# Mutating a nanobody against a Microvirga gntR-type protein

The target is an HTH gntR-type domain-containing protein from Microvirga aerophila.

Target sequence: MINLPYTPHHLIPPEYVEAQRRLYEKFVLAGPHVIFTIPEVTAELGIPKHQVRFAFNYLHSHGLIMDDGKAGNAIAWRLKQ

Starting nanobody, numbered sequentially along the chain: QVQLVESGGGLVQAEGSLRLSCLVSGDVSSNYHPGWYRQAPGKQREFVARIGSRGRIEYADSVRGRFTISKDNSKKTLYLQMGSLQPEDTAVYYCRLLWGFSYWGQGTQVTVSS

A model of the two together, with the target as the first chain:
Amino acid sequence: MINLPYTPHHLIPPEYVEAQRRLYEKFVLAGPHVIFTIPEVTAELGIPKHQVRFAFNYLHSHGLIMDDGKAGNAIAWRLKQ
Amino acid sequence: QVQLVESGGGLVQAEGSLRLSCLVSGDVSSNYHPGWYRQAPGKQREFVARIGSRGRIEYADSVRGRFTISKDNSKKTLYLQMGSLQPEDTAVYYCRLLWGFSYWGQGTQVTVSS
């Protein structure tokens, strides 16, 4: 299990915190060369899209992932080195 | 519907070369992100190479300098030129195309003998 490298705000619901941790773990295990989109991660993890989008936004706001351009109508995201 | 078909796999001697092809069919815009992955028996699928945003090319450390990814937009084909092949490169190689979702081919077997 790979833990978040930041302390989530205490008002964030536990399921949103776990979505962030699972997303971060996915990026770390895949490495900085691999890209993902919100739609495909939503389908793969089987959790509500709004939790996945929140997780992407939170990781991005903490400088952990970066925009690697558009992939169709979605943003391709990668782990920031 | 986007479909990917890999070809060019086979049996090759160590230090040999092989060229994989991935034919892209379907209606995709030019902003797709193509790449190659591989999976050896009993292991997780791993990244090999991709063409990123603005044409930047990325390789796994294990293949950098030996493999070359390229594409031919007129033929809608992604290539992986594999040189200096070693037994540890033995795997099923998959083409991936990220365009909204990920699209994957069925894979092509590469076997490198001593």
């Amino acid at each position: 299990m790979i833990n978040l490298p930041y302390t989530p705000h205490h008002l964030i619901p536990p399921e949103y915190v776990e979505a962030q941790r699972r997303l971060y773990e996915k990026f770390v295990l895949a490495g900085p060369h691999v890209i993902f989109t919100i739609p495909e991660v939503t389908a793969e993890l089987g959790i509500p899209k709004h939790q996945v989008r929140f997780a992407f936004n939170y990781l991005h706001s903490h400088g952990l992932i970066m925009d690697d351009g558009k992939a169709g109508n979605a943003i391709a995201w990668r782990l920031k080195q | 519907q986007v479909q990917l078909v890999e070809s060019g796999g086979g049996l090759v001697q160590a230090e040999g070369s092989l060229r994989l092809s991935c034919l892209v069919s379907g209606d995709v815009s030019s902003n797709y992100h193509p790449g190659w992955y591989r999976q050896a028996p009993g292991k997780q699928r791993e990244f090999v190479a991709r063409i990123g945003s603005r044409g930047r090319i990325e390789y796994a450390d294990s293949v950098r300098g030996r493999f070359t990814i390229s594409k031919d937009n007129s033929k809608k084909t992604l290539y992986l030129q594999m040189g200096s092949l070693q037994p540890e490169d033995t795997a099923v190689y998959y083409c991936r195309l990220l365009w909204g979702f990920s699209y994957w081919g069925q894979g092509t077997q590469v076997t490198v003998s001593s």

All structures and binding effects here are computed predictions, not experimental measurements.

## Trial 1: L98K and F101V

Both mutations fall in the nanobody's CDR3, where L98 rests against target I35, F36, T37 and A71, and F101 against target P39 and E40. Computed binding goes down sharply, and the model cannot place the variant reliably. Putting a charge into a largely nonpolar patch is a plausible cause, though the smaller valine may contribute.

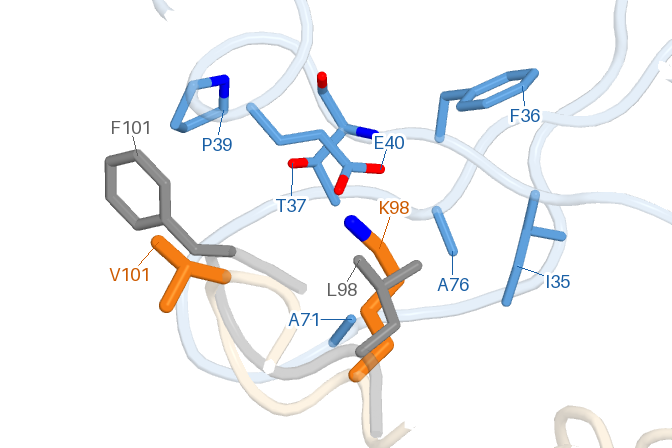
L98K and F101V overlaid on the incumbent's pose near target I35, T37, P39 and E40, with old side chains gray, new ones orange and target residues blue. Dashes in these pictures mark polar contacts in a single prediction; only those that persist from model to model count as bonds in the text.

## Trial 2: S53H and G100I

S53 in CDR2 hydrogen-bonds to the backbone of target D68, while G100 in CDR3 makes backbone hydrogen bonds with target T37 and A71. The prediction is essentially unchanged, so the starting design remains the incumbent. H53 trades its bond for contact with target G69. I100 keeps both backbone bonds and reaches target P39, suggesting room for a side chain here.

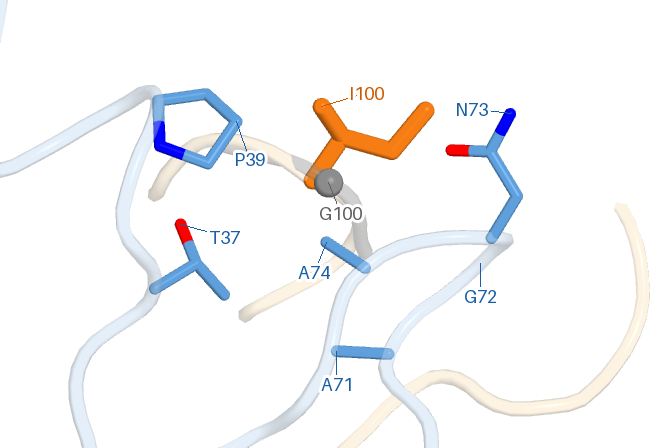
G100I beside target T37, P39 and A71.

## Trial 3: R56G, R96Q and F101V

R56 in CDR2 sits near the like-charged target R78. R96 in CDR3 bonds to the backbone of target I35 and forms a salt bridge with target E40, which F101 also touches. The variant comes out behind in the prediction. V101 still meets target P39 and E40, but G56 and Q96 make no lasting contact, and framework Y37 loses target V34. Those losses may outweigh any relief from repulsion.

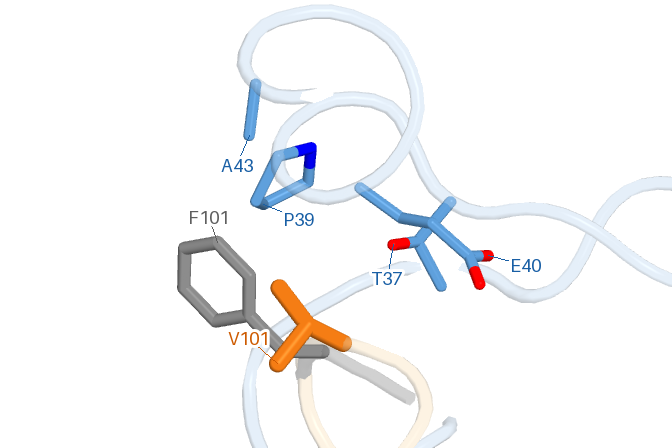
F101V next to target P39 and E40.

## Trial 4: E58R, Y59F and L98M

In CDR2, E58 hydrogen-bonds to target H33 and pairs with target R78, while Y59 only grazes target H33. L98 occupies the patch around target I35. Together the mutations are expected to reduce affinity greatly, and no dependable pose emerges. An arginine facing target R78 could be repelled, and methionine may fit less well than branched leucine.

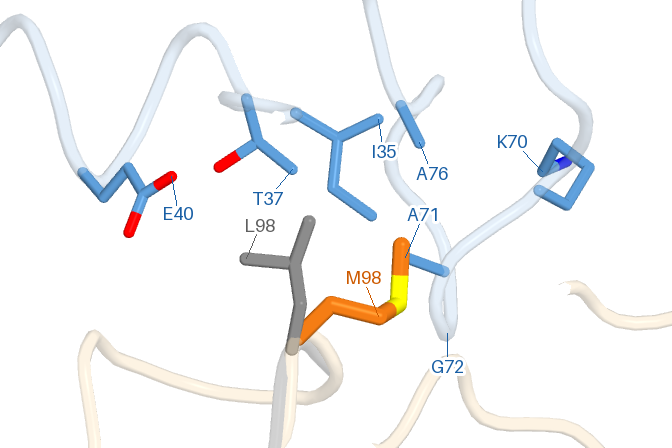
L98M overlaid on the incumbent's pose near target I35, T37 and A71.

## Trial 5: G100S and S102R

G100 bonds through its backbone to target T37 and A71, and S102 in CDR3 holds target E40 through both backbone and side chain. Computed binding goes down steeply, leaving the pose uncertain. Arginine might seem a natural partner for glutamate, but it may be too long to replace serine's close hydrogen bond.

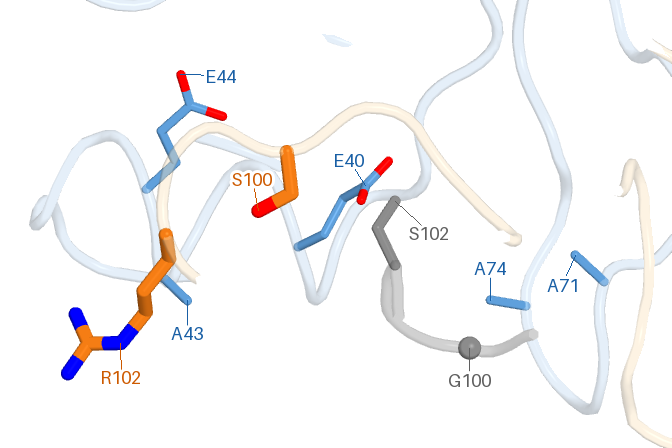
G100S and S102R overlaid on the incumbent's pose near target E40, A43 and A71.

## Trial 6: R50K, S53A and R96K

R50 in CDR2 lies against target H33 and I35, bonds to the former's backbone and pairs with target D68. S53 bonds to the backbone of target D68, and R96 links target I35 and E40. In the prediction, this variant comes out far behind. K50 keeps its polar contacts but loses the packing, while A53 and K96 hardly reach the target. Preserving charge seems insufficient, perhaps because lysine lacks arginine's broad, flat tip.

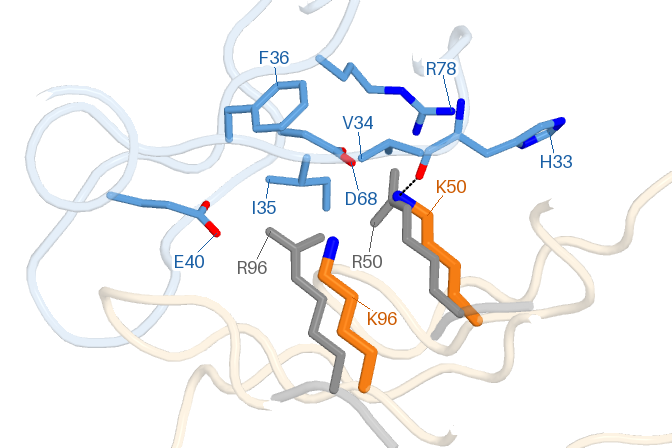
R50K and R96K among target H33, I35, E40 and D68.

## Trial 7: N31D and F101N

N31 in CDR1 touches target G72 and bonds to its backbone, while F101 covers target P39 and E40. The pair is expected to reduce affinity. D31 keeps the bond but loses the packing, and N101 no longer reaches target P39. A small polar group is probably a poor substitute for a ring against proline.

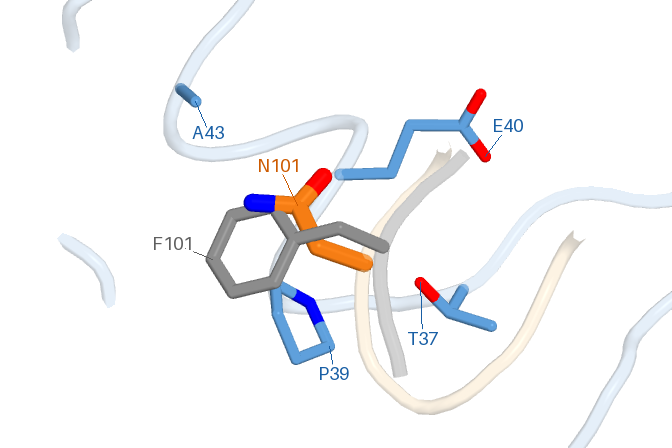
F101N near target P39 and E40.

## Trial 8: W99D and G100N

W99 in CDR3 leans on target G72, and neighboring G100 makes only backbone bonds, to target T37 and A71. Computed binding goes up, making this variant the incumbent. D99 hydrogen-bonds to the backbone of target G72. N100 retains glycine's bonds, touches target G72 and adds bonds to the backbones of target N73 and A74. Short polar side chains appear to suit this loop's exposed backbone, though the credit belongs to the pair.

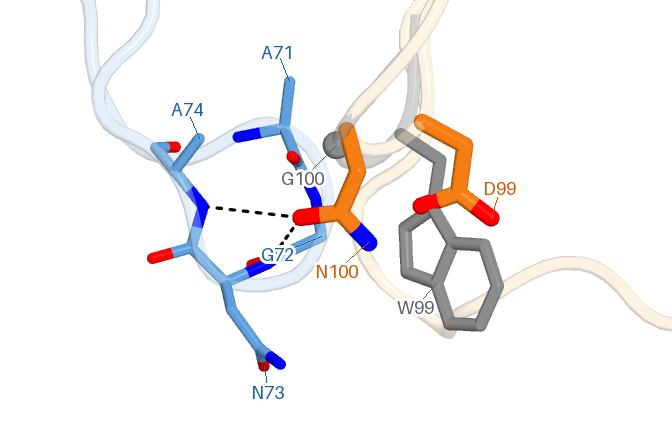
W99D and G100N along target A71, G72, N73 and A74.

## Trial 9: H33N and I57L

The nanobody's H33, in CDR1, contacts target I35 and A71 and bonds to the backbone of target K70. I57 in CDR2 has no persistent target contact. The variant comes out ahead in the prediction, and both mutations are carried forward. N33 keeps target I35 and K70 but lets go of A71, and L57 remains off the interface. Elsewhere, N31 gains a backbone bond with target G72 and F101 reaches target A43, so a subtle repositioning may be responsible.

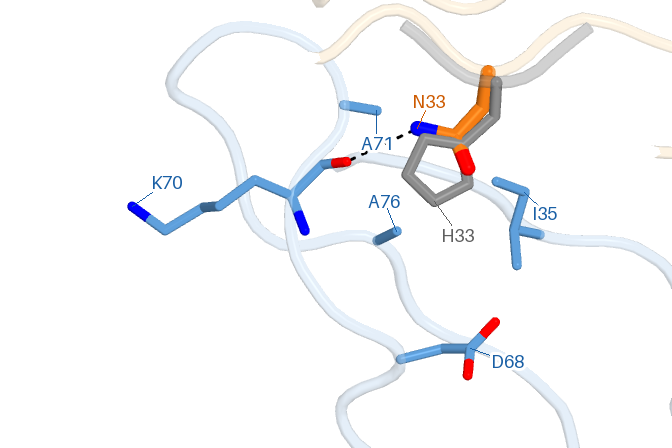
H33N beside target I35, K70 and A71.

## Trial 10: S29I and L98E

S29 in CDR1 only brushes target G72, whereas L98 now contacts target I35, F36, T37, E40 and A71. These mutations are expected to reduce affinity substantially. I29 makes no stable contact. E98 loses target F36 and brings a negative charge close to target E40, making repulsion and charge burial the likely problems.

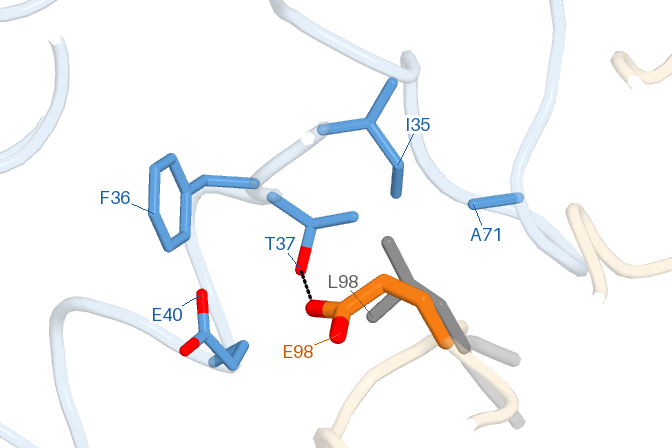
L98E among target I35, F36, T37, E40 and A71.

## Trial 11: N31Y and F101Y

N31 lies against target K70 and G72, with hydrogen bonds to the latter, and F101 spans target P39, E40 and A43. Computed binding holds about level, and the incumbent stays. Y31 keeps the packing and backbone bond but loses the side-chain bond. Y101 retains target P39 and E40, so both sites appear to accept tyrosine.

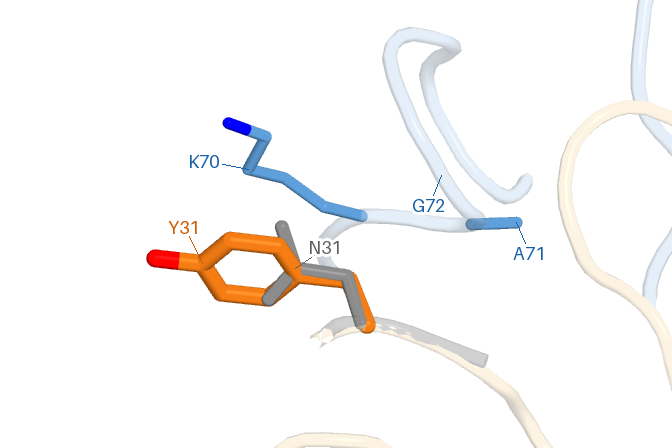
N31Y beside target K70, A71 and G72.

## Trial 12: S29A, R56D and S102E

S29 skims target G72, R56 is close to target R78, and S102 hydrogen-bonds to target E40. The prediction puts this variant far behind, without a trustworthy pose. E102 would face the like-charged target E40, and D56 could be repelled by target D68 despite complementing target R78. Neither explanation is tested alone.

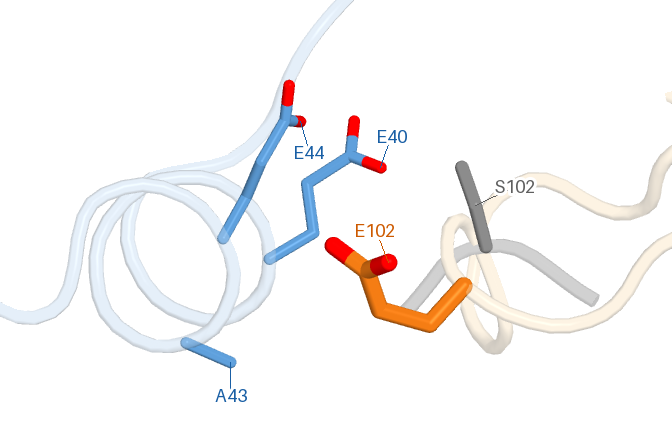
S102E overlaid on the incumbent's pose near target E40, A43 and E44.

## Trial 13: S53G, R96W and L98P

S53 now bonds to the backbone of target K70, R96 links target I35 and E40, and L98 fills the patch between target I35 and A71. Computed binding goes down by a wide margin. G53 makes only glancing contact, and W96 exchanges its polar bonds for packing against target V34 and I35. P98 retains only target I35, and its rigid ring may also distort CDR3.

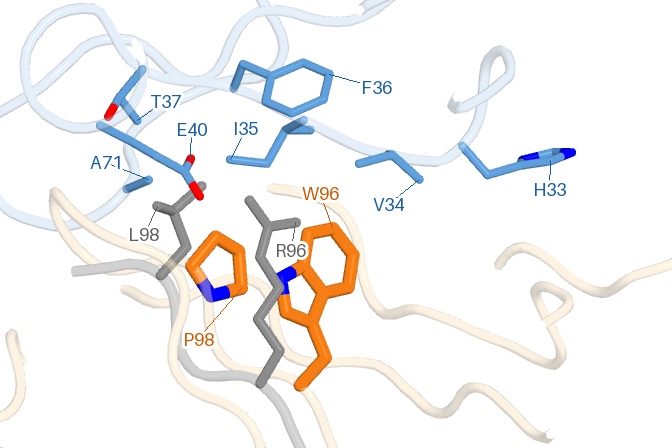
R96W and L98P near target V34, I35, E40 and A71.

## Trial 14: N33D and Y59G

N33 touches target I35 and bonds to the backbone of target K70, while Y59 sits at the fringe of target H33. Little change in affinity is expected, and neither mutation is kept. D33 holds on to target I35 but loses the bond, and G59 remains peripheral. That bond therefore seems dispensable here.

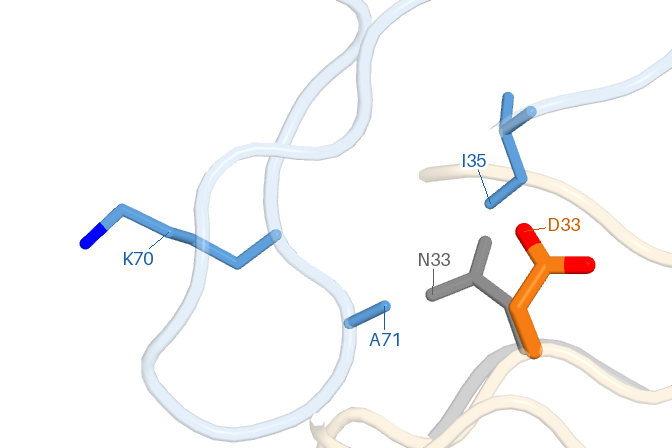
N33D beside target I35, K70 and A71.

## Trial 15: R96N and N100R

R96 engages target I35 and E40, and N100 hydrogen-bonds to target T37, A71, N73 and A74. Computed binding goes down heavily, and the model finds no convincing pose. Asparagine at 96 cannot form the salt bridge, and arginine at 100 is probably too long to reproduce the bonds along the target loop.

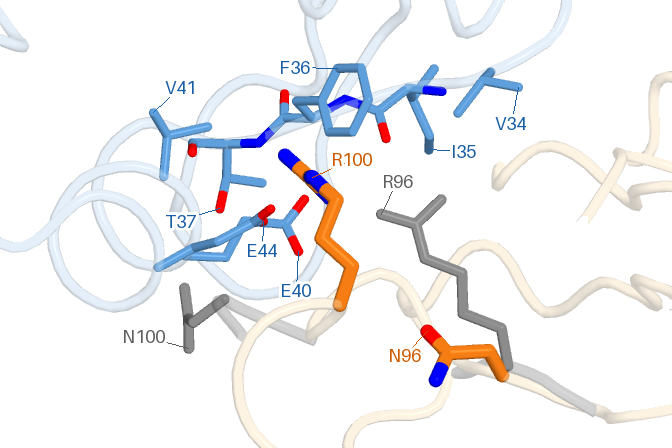
R96N and N100R overlaid on the incumbent's pose near target I35, T37 and E40.

## Trial 16: S53Y, E58V and F101Y

S53 bonds to the backbone of target K70, E58 engages target H33 and R78, and F101 covers target P39, E40 and A43. The combination is expected to enhance affinity and becomes the incumbent. Y53 lies against target G69 and K70, V58 rests on target H33, and Y101 keeps phenylalanine's contacts. Since F101Y was part of a neutral pair in trial 11, the new CDR2 packing is the likelier source of the gain.

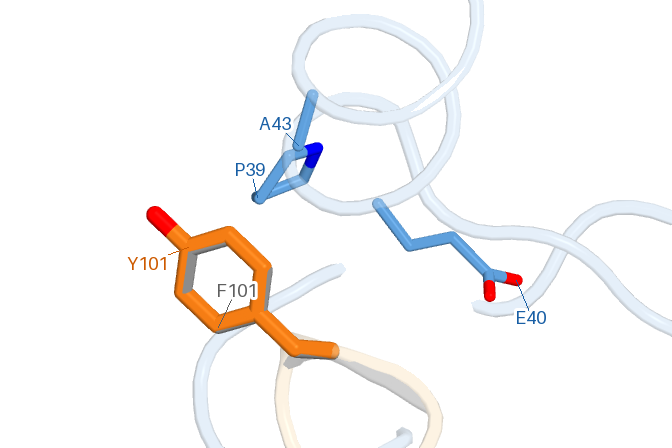
F101Y against target P39, E40 and A43.

## Trial 17: R96K, L98I and Y101F

R96 bonds to target I35 and E40, L98 touches target I35, T37, E40 and A71, and Y101 covers target P39, E40 and A43. The variant comes out roughly even in the prediction and is not adopted. K96 keeps the salt bridge, I98 keeps target I35 and A71, and F101 keeps target P39 and A43. These conservative swaps seem to preserve enough, which makes R96K a less likely culprit in trial 6.

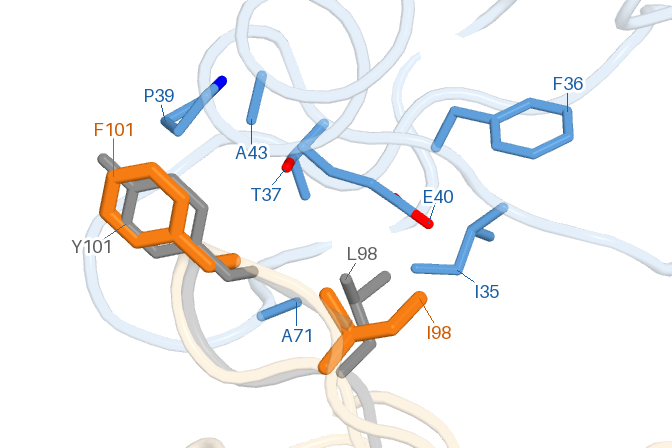
L98I and Y101F near target I35, P39, A43 and A71.

## Trial 18: Y32D and R96W

Y32 in CDR1 just reaches target G72, and R96 holds target I35 and E40. Computed binding hardly moves, so the incumbent stands. D32 has no consistent contact, and W96 leans on target I35 without either polar bond. The salt bridge thus appears replaceable in this design, pointing toward the other mutations in trial 13.

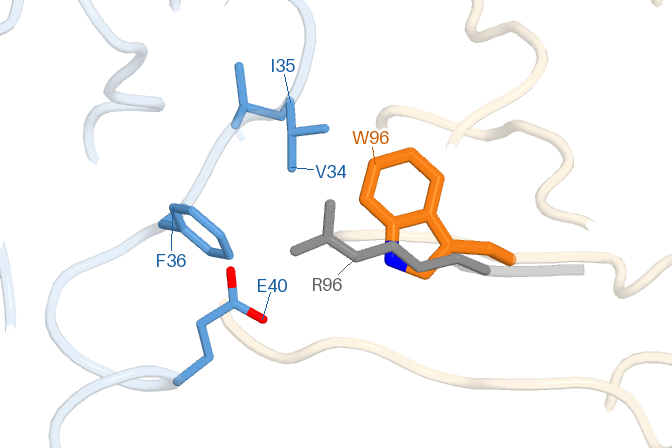
R96W near target V34, I35 and E40.

## Trial 19: R50W and Y53D

R50 bonds to the backbone of target H33, touches target I35 and pairs with target D68. Y53 lies on target G69 and K70. A large reduction in affinity is expected. W50 keeps the backbone bond and packs against target I35 and D68, but the salt bridge is gone. D53 keeps its packing and adds a bond to the backbone of target K70. Removing a positive charge and adding a negative one near target D68 probably costs more than these contacts repay.

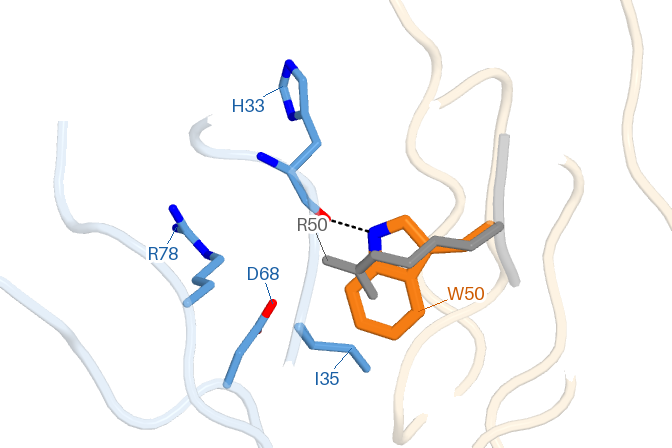
R50W among target H33, I35, D68 and R78.

## What the target wants from a binder

The best design comes from trial 16 and carries H33N, S53Y, I57L, E58V, W99D, G100N and F101Y. It comes out far ahead of the start in the prediction, with a confidently modelled interface.

Final sequence: QVQLVESGGGLVQAEGSLRLSCLVSGDVSSNYNPGWYRQAPGKQREFVARIGYRGRLVYADSVRGRFTISKDNSKKTLYLQMGSLQPEDTAVYYCRLLDNYSYWGQGTQVTVSS

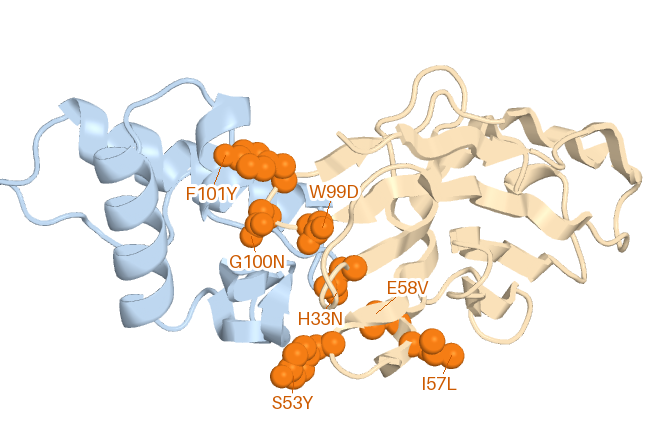
The final complex, with the target pale blue, the nanobody pale orange and side chains that differ from the start as orange spheres.

In CDR3, the predictions favor a branched nonpolar residue at 98, leucine or isoleucine, against target I35 and A71. They favor short polar side chains, D99 and N100, along the backbone of target G72 to A74, an aromatic ring at 101 over target P39, and serine at 102 beside target E40. R96 also pairs with target E40, though lysine and tryptophan are tolerated in the best design.

In CDR2, they favor arginine at 50 to reach target H33, I35 and D68, with R56 also pairing with target D68. Y53 and V58 supply packing on target G69, K70 and H33. Framework Y37 and F47 cover target V34, while N31 and N33 in CDR1 bond to the target loop's backbone but accept some substitution.

The predictions argue against charge, proline or methionine at 98, long charged residues at 100 or 102, small side chains at 101, replacing R50, and new acids near target D68. Because every trial combines mutations, these preferences are inferences rather than isolated effects.